Designing a minibinder against an ArsR family regulator

The target is a DNA-binding transcriptional regulator of the ArsR family, or possibly one domain of it. Its binding site brings together a stretch near the N-terminus, a central strand with the loop that follows it, and a helical surface near the C-terminus.

Target sequence: MSSSGTDHRLEDIAVRDTRVSDAIDEPMRAMILDILSEEALTATEVHGRLEDRSVDRTENTVRHHINELRDAGLVDVVRFEEGRGGTTKYYHANTIVLSYSLPASADDAVEEMIEAVQPQIGDALDTLTKDHDDAIAEIVADMQPCEHCQTQKYETYVLLTVLRRAFVRGHRDS

The starting design is a 64-residue minibinder: MYVVLNREQFEELQRRFLEHPEDFAGYTEEEKLELQVDFRIGDVMFDLREGNPNAKVVIKLPER

Co-folded model of the target and the binder:
């Protein structure tokens, strides 16, 4: 009967990382990390992807944030290309952030926004799972190592990937 | 709070979620659902990065 029960049950695996927290609490660095989790890109290409997300910052500012992510251990240089202007670095995230924070002061507004849009998200999920079920099943079959034990996990991944890409396209057009 | 988990730590968190739900009793139902989505995506991420010893995920856990 330990007096440190509940708090210590997860302490060995749920260790707060203040360096990582500081690096990703900046919204721009969180976006950069997300962009770099999908493919290896140069700083110029990351800058372009941020403009697609309506983030208007200089390329030098983008390079600074990439360096902050490297210092926190979240991004690696995975490739170099030599050219007339010197060496071009390609960056890639070794870490995926699965869930992000918003300021606690926004909780009520976020809840209201969730309630406003969740029916439309439900409709989109129905469209994907009912009208595109064969395509999803083929993608999942190509990705998973075990047909039976992992289908739901891969299906969720595919759905979220499609929704993320649809969001980017829809946001760019608005 | 942000936590950084390698594959073994991530799988252990999942095991505790399934086998020791009392440790998560302070989580809201929505927080539990979000964590379950995180589990699914993280499993796929680690599968796709098999053989990379530096692969990690960051999840947000409620502060209680």
């Amino acid at each position: 009967m330990s007096s440190s029960g509940t708090d210590h049950r997860l302490e060995d695996i749920a260790v707060r990382d203040t360096r990582v927290s500081d690096a990703i609490d900046e919204p721009m660095r969180a976006m950069i990390l997300d962009i770099l989790s999908e493919e290896a890109l140069t700083a110029t290409e990351v800058h372009g992807r941020l403009e697609d997300r309506s983030v208007d910052r200089t390329e030098n500012t983008v390079r600074h944030h990439i360096n902050e992510l490297r210092d926190a251990g979240l991004v690696d240089v995975v490739r170099f290309e030599e050219g007339r202007g010197g060496t071009t670095k390609y960056y890639h995230a070794n870490t995926i952030v699965l869930s992000y924070s918003l300021p606690a002061s926004a909780d009520d507004a976020v809840e209201e926004m969730i309630e406003a849009v969740q029916p439309q998200i439900g409709d989109a999920l129905d469209t994907l799972t009912k009208d595109h079920d064969d395509a999803i099943a083929e993608i999942v079959a190509d990705m998973q190592p075990c047909e039976h034990c992992q289908t739901q996990k891969y299906e969720t991944y595919v759905l979220l990937t499609v929704l993320r890409r649809a969001f980017v396209r829809g946001h760019r057009d608005s | 709070m942000y936590v950084v988990l390698n594959r073994e730590q991530f799988e252990e968190l999942q095991r505790r979620f399934l086998e020791h739900p009392e440790d998560f009793a302070g989580y809201t139902e929505e927080e539990k659902l979000e964590l379950q989505v995180d589990f699914r995506i993280g499993d796929v991420m680690f599968d796709l990065r098999e053989g990379n010893p530096n692969a990690k995920v960051v999840i947000k856990l409620p502060e209680r």

All structures and outcomes here are computed, and none rests on a binding measurement.

The binder has two strands and two helices. Its first strand and first helix meet the target around I13, A14 and V20, its second strand pairs with the target's backbone from N94 to L98, and its second helix lies against target K153 through L160. Every replacement is made in the binder, and each design is compared with the parent sequence, meaning the best one so far.

What does I59K do in the second strand? It gives a poorer predicted binder. The parent's I59 rests against target L98, whereas the lysine design has no reliable modelled pose. A charged side chain probably suits this hydrophobic neighbor badly, and isoleucine stays.

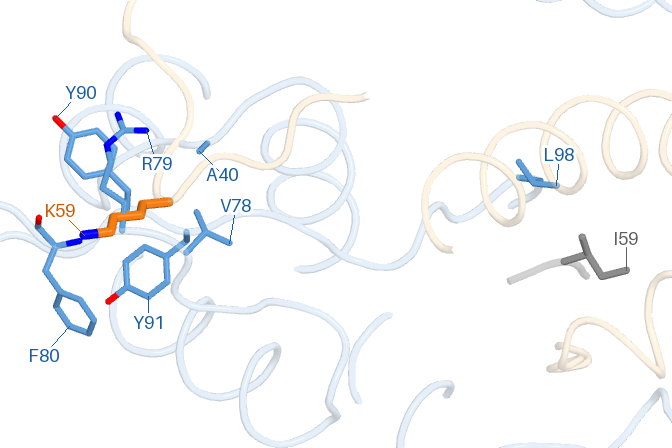
I59K laid onto the parent's pose near target L98, Y90 and Y91, with the old side chain gray, the new one orange and target residues blue, as in all close-ups. Only one of the repeated predictions is pictured each time, with dashes for its possible hydrogen bonds; the text goes by what most predictions agree on, which may be fewer bonds.

How does R49L fare in the second helix? Predicted binding is about the same, so the parent sequence stands. Arginine donates a hydrogen bond to the backbone of target S37 and lies against target I96. Leucine cannot make that bond and only grazes I96, but binder M45 picks up target Y157 and binder K56 bonds to target T95, which may offset this and other lost packing.

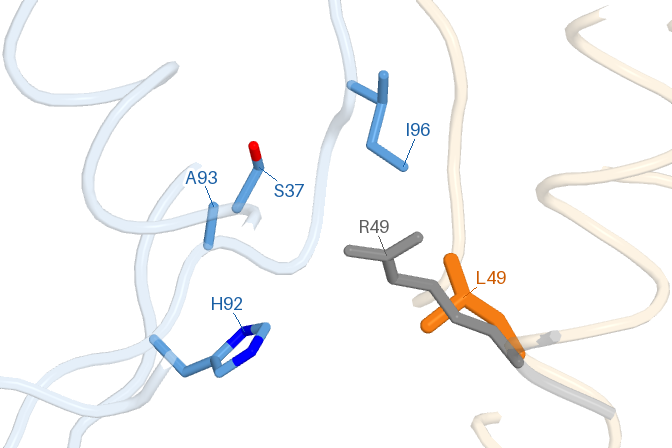
R49L with target S37, H92, A93 and I96.

What happens with E12M in the first helix? The predicted complex is about as stable as before. Glutamate touches target I13, and methionine keeps that contact while also reaching target H8. The extra touch brings no evident benefit, and E12 is retained.

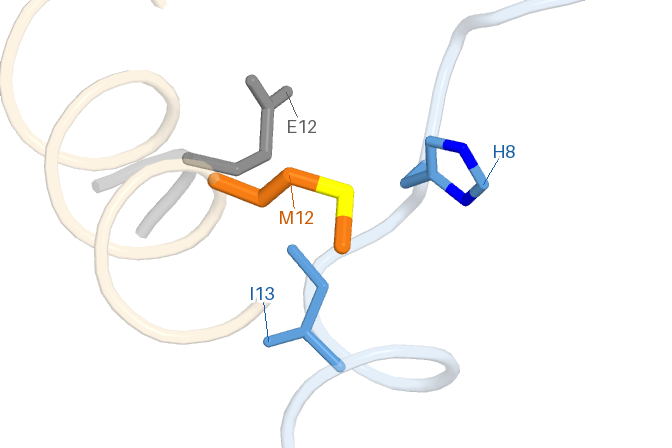
E12M beside target H8 and I13.

What about K60P, in the second strand? This design is a much better predicted binder and becomes the parent sequence. Lysine lies along target S99 and S101 and makes a backbone hydrogen bond to S99. Proline gives up that bond but fits against target S99, Y100 and S101, while packing shifts elsewhere in the interface. Its ring restricts the backbone, so one plausible explanation is that it holds the strand in a shape that suits the target's loop.

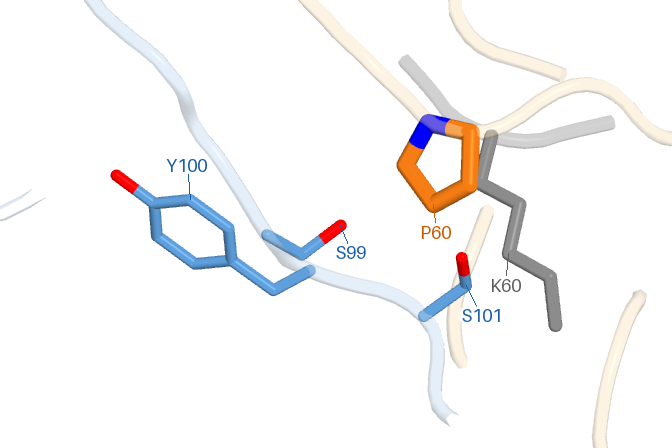
K60P against target S99, Y100 and S101.

What is the effect of R16V in the first helix? It is predicted to destabilize the complex greatly and is dropped. The binder's arginine forms a salt bridge with target D12, bonds to the backbone of target H8 and touches target I13. The short, nonpolar valine only brushes target R9 and I13. In this parent, nothing seems to make up for the lost polar contacts.

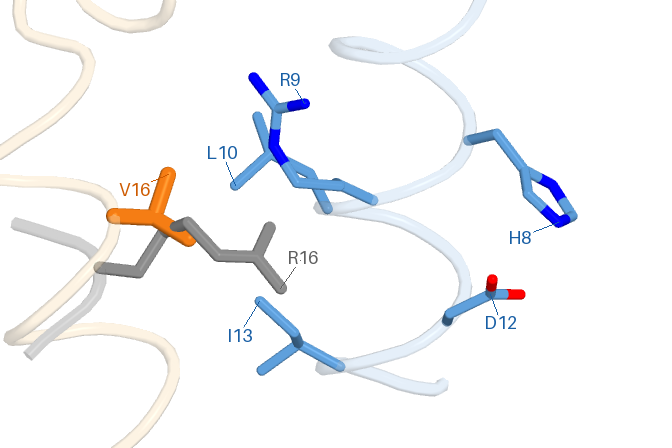
R16V among target H8, R9, L10, D12 and I13.

How does D23E change the loop between the helices? The result is a poorer predicted binder, so aspartate stays. D23 sits against target H8 and hydrogen bonds to it, while glutamate loses both interactions and makes only glancing contact with target L10. Binder R16 also slips off target I13. The charge is unchanged, which suggests that side-chain geometry matters here.

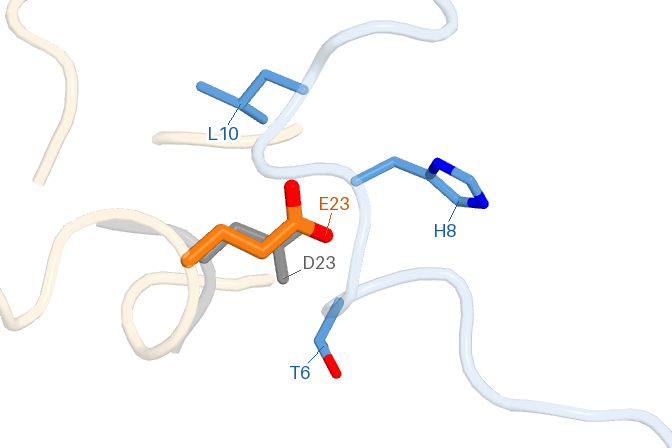
D23E near target T6, H8 and L10.

What does N54Q do in the loop before the second strand? It is predicted to stabilize the complex and joins K60P in the parent sequence. Both asparagine and the slightly longer glutamine lie against target N94, so the contacts do not explain the gain.

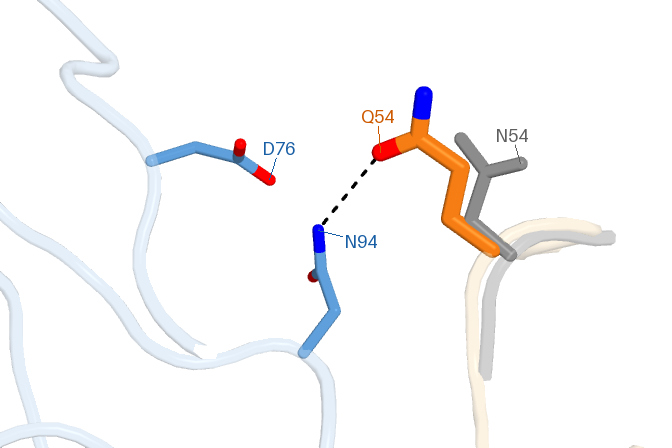
N54Q with target D76 and N94.

How does R16V behave now that Q54 is present? Once more it is a far poorer predicted binder, this time without a dependable pose. The parent's arginine pairs with target D12 and touches target I13. Valine cannot form the salt bridge, a likely cost in this setting, and the parent sequence keeps R16.

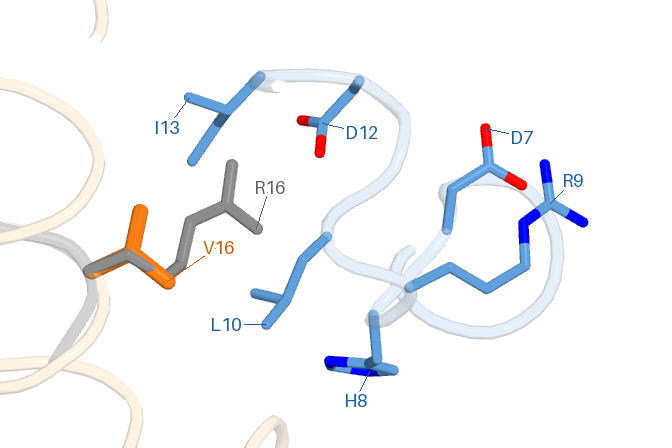
R16V laid onto the parent's pose beside target D7, H8, R9, L10, D12 and I13.

What comes of Y2K+D38T+P62K? Together they are predicted to destabilize the complex severely, and none is kept. In the parent, Y2 nestles against target S21, I24 and Y100 and bonds to the backbone of target S101. Binder D38 bonds to target S99 and touches L98, and the backbone of binder P62 bonds to target R16. The new design finds no convincing pose, and the blame cannot be assigned to any single replacement.

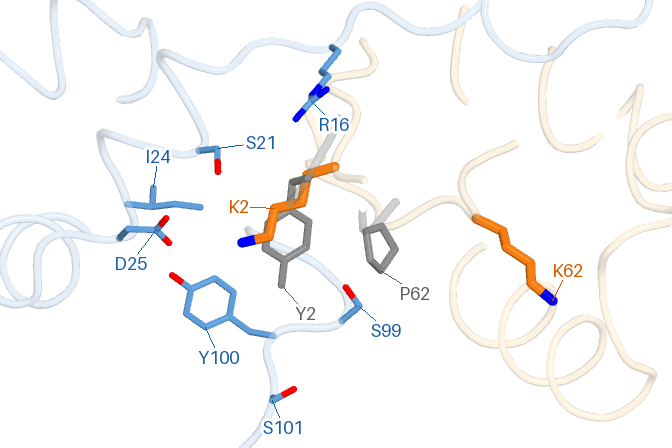
Y2K and P62K with target R16, S21, I24, Y100 and S101.

How does D23Q compare with the parent sequence? It is a poorer predicted binder and is set aside. Aspartate only skims target L10 in the current model, and glutamine makes fuller contact with it. However, the salt bridge from binder D43 to target K153 disappears, as does the contact of binder P60 with target Y100. Closer local packing need not improve the whole interface.

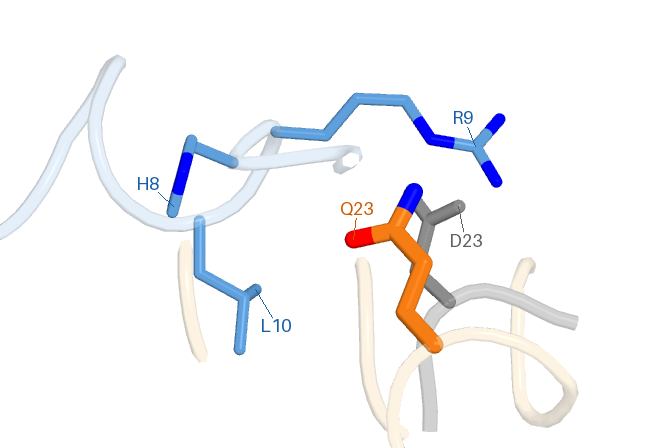
D23Q beside target H8, R9 and L10.

What happens with Y2S+E12D+D47E? The combination is a much poorer predicted binder, with no trustworthy pose, and is discarded. Serine removes the ring that lies against target I24 and Y100, aspartate shortens the side chain touching target I13, and glutamate lengthens the one bonded to target Y154. Both combinations that replace Y2 fare badly, which makes the tyrosine a suspect without isolating its role.

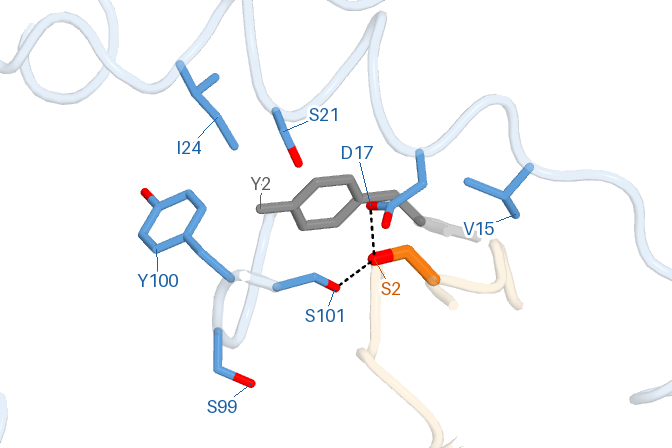
Y2S near target D17, S21, I24, Y100 and S101.

What does Q54D do? It leaves predicted binding essentially unchanged, and Q54 remains. Aspartate lies against target N94 just as glutamine does. Since it is about the size of the original asparagine, length alone is unlikely to explain the earlier gain at this position.

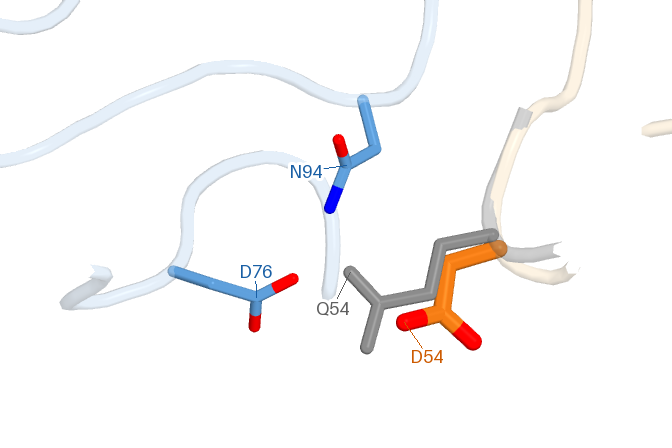
Q54D with target D76 and N94.

How does M1Q affect the binder's N-terminus? It is predicted to destabilize the complex sharply, so methionine stays. Neither side chain does much directly: methionine grazes target S21, and glutamine grazes target R16 and S21. Binder E63 gains a salt bridge with target R16, but binder Y2 loses its backbone pairing with target D17 and binder P60 leaves target Y100. The cost may therefore come from a shift in how the first strand sits.

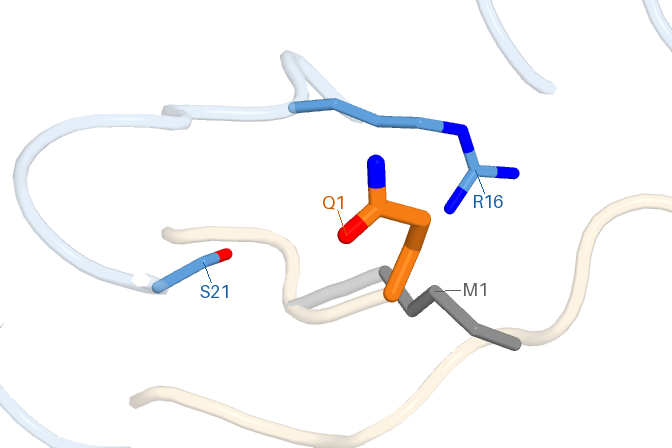
M1Q beside target R16 and S21.

What about I41F in the second helix? This design is a poorer predicted binder and is not carried forward. Isoleucine fits among target T156, Y157 and L160, whereas phenylalanine keeps the last two and loses T156. Both side chains are hydrophobic, so the flat, bulkier ring probably matches this surface less well.

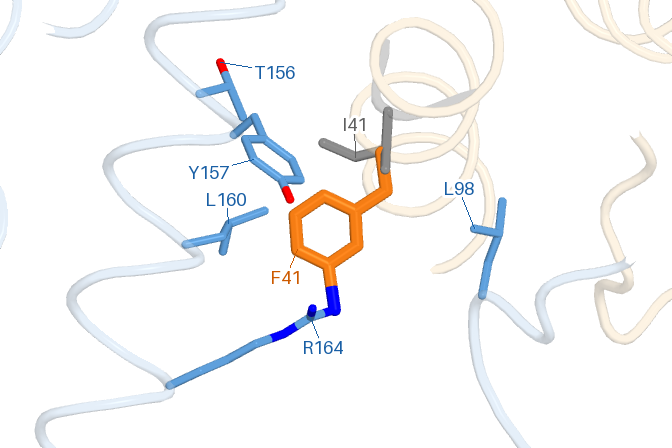
I41F against target L98, T156, Y157, L160 and R164.

What does D47E do on its own? The replacement is predicted to destabilize the complex, and D47 is retained. Glutamate preserves the hydrogen bond to target Y154 and adds a salt bridge with target K153, although binder P60 loses target Y100. The local contacts do not account for the decline, a reminder that an added salt bridge is no guarantee of improvement.

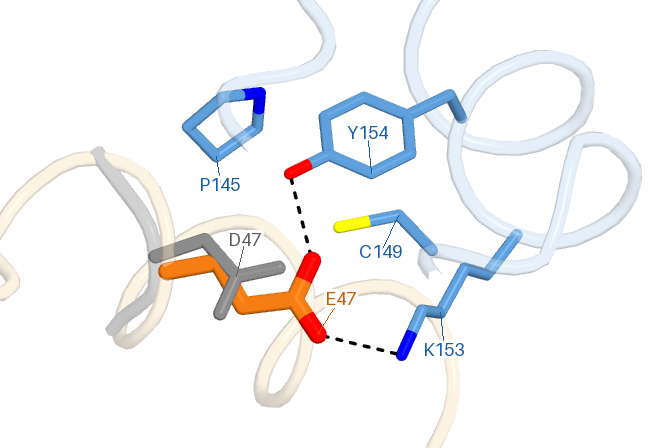
D47E with target P145, C149, K153 and Y154.

How does D23S fare? It yields a poorer predicted binder. Where aspartate lightly touches target L10, serine lies against target H8 and bonds to its backbone, and binder E22 also reaches H8. These contacts offer no clear reason for the loss. Aspartate stays, having outperformed a longer acid, an amide and a small alcohol.

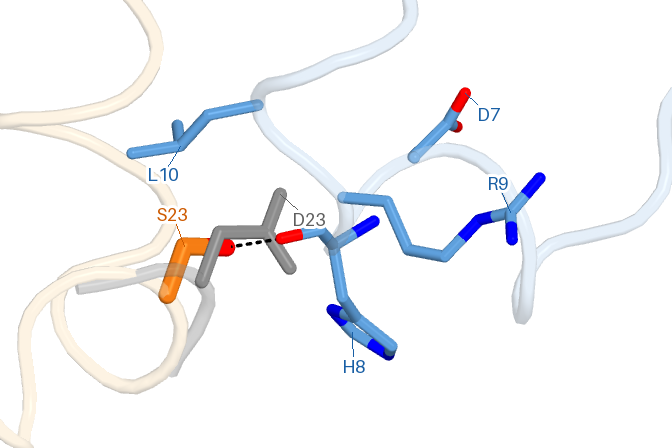
D23S near target D7, H8, R9 and L10.

What is the result of R15M+R16V+M45F? The three together are predicted to stabilize the complex, and all enter the parent sequence. Binder V16 gives up the salt bridge to target D12 but now settles against target R9, L10 and I13. Binder F45 keeps methionine's contact with target I96 and loses the one with Y157, while position 15 has no lasting target contact before or after.

R16V alone does very badly on the same parent, so its effect depends on one or both companions. They may help the helices sit in a way that lets valine pack, but their contributions cannot be separated.

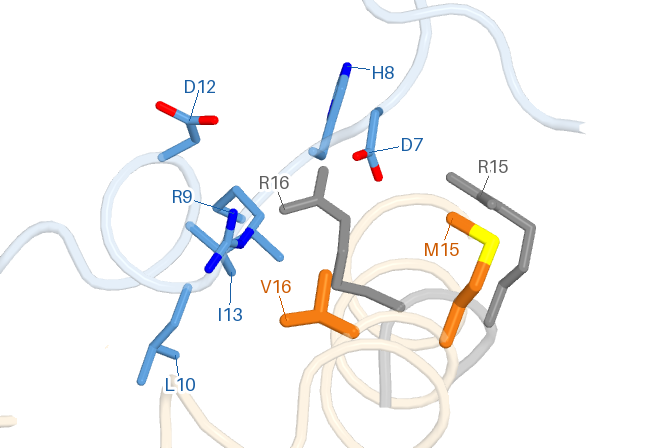
R16V and R15M with target D7, H8, R9, L10, D12 and I13.

How does E12L work in this new parent? It is a far poorer predicted binder, with no well-defined pose, and E12 stays. Glutamate now hydrogen bonds to target H8 as well as touching H8 and I13, and leucine cannot supply that bond. Methionine is tolerated in an earlier parent that lacks the bond, so the difference could reflect the new setting, leucine's branched shape, or both.

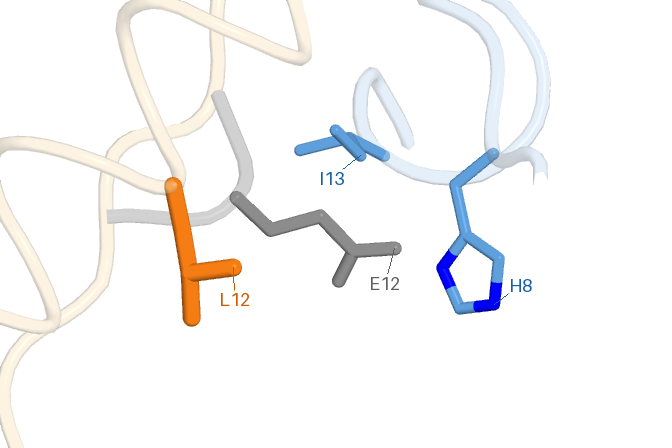
E12L laid onto the parent's pose beside target H8 and I13.

What does R49V do? It is predicted to destabilize the complex heavily and is rejected. Arginine bonds to the backbone of target S37, while valine makes no persistent target contact. Binder M1 also loses target A14 and R16, and binder E12 loses its bond to target H8. Because leucine is tolerated earlier without the S37 bond, that loss alone is an incomplete explanation; valine's poor fit to helices or the changed parent may contribute.

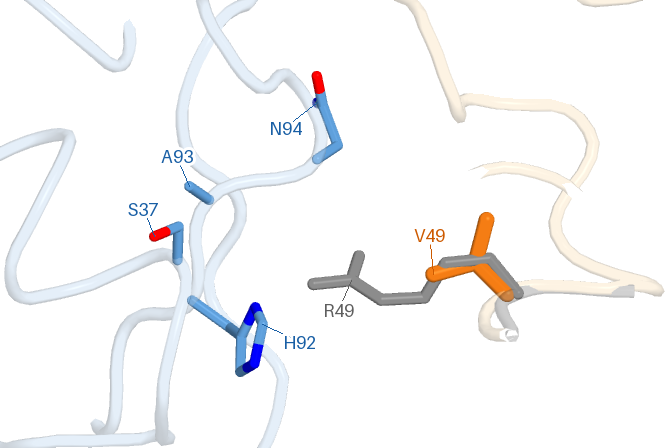
R49V with target S37, H92, A93 and N94.

The best design overall carries R15M+R16V+M45F+N54Q+K60P. It is a far better predicted binder than the starting design, and its interface is modelled with confidence.

Final sequence: MYVVLNREQFEELQMVFLEHPEDFAGYTEEEKLELQVDFRIGDVFFDLREGNPQAKVVIPLPER

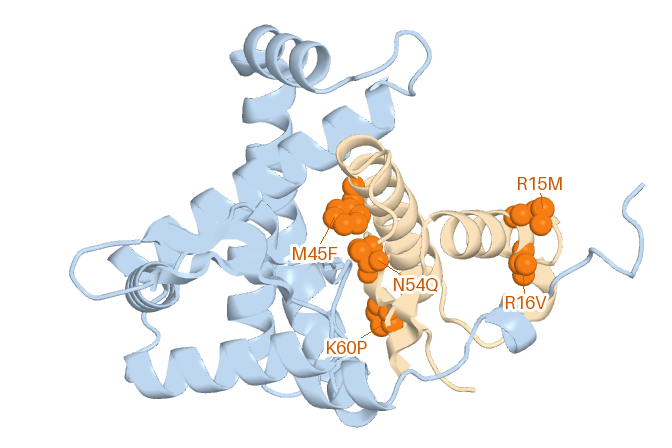
The whole final complex, with the target pale blue, the binder pale orange and side chains that differ from the start shown as orange spheres.

Against this target, the predictions favor a paired strand supported by well-fitted hydrophobic side chains. Binder K56 and V58 pair with the backbone of target N94, I96 and L98, while binder F10, V57 and I59 gather around target L98. Isoleucine is preferred to lysine at binder position 59, and proline at 60 gives the largest predicted gain from a single replacement. Glutamine or aspartate suits position 54. In the first strand, the predictions favor keeping M1, along with the aromatic Y2 against target I24 and Y100, though Y2 is never replaced alone.

On the binder's second helix, they favor the branched aliphatic I41 against target T156, Y157 and L160, the short acid D47 at target Y154, and R49 reaching target S37. Facing the target's N-terminal stretch, they favor binder E12 at target H8 and binder D23, which in the final model meets target R9 and L10. Binder position 16 does best with arginine paired to target D12, unless valine arrives together with M15 and F45.

The changes to avoid, by these predictions, include an aromatic ring at binder position 41, longer acids at 23 and 47 and, in the final setting, leucine at 12 or valine at 49. Each replacement is best judged by the whole modelled interface, since a new local contact can come with losses elsewhere.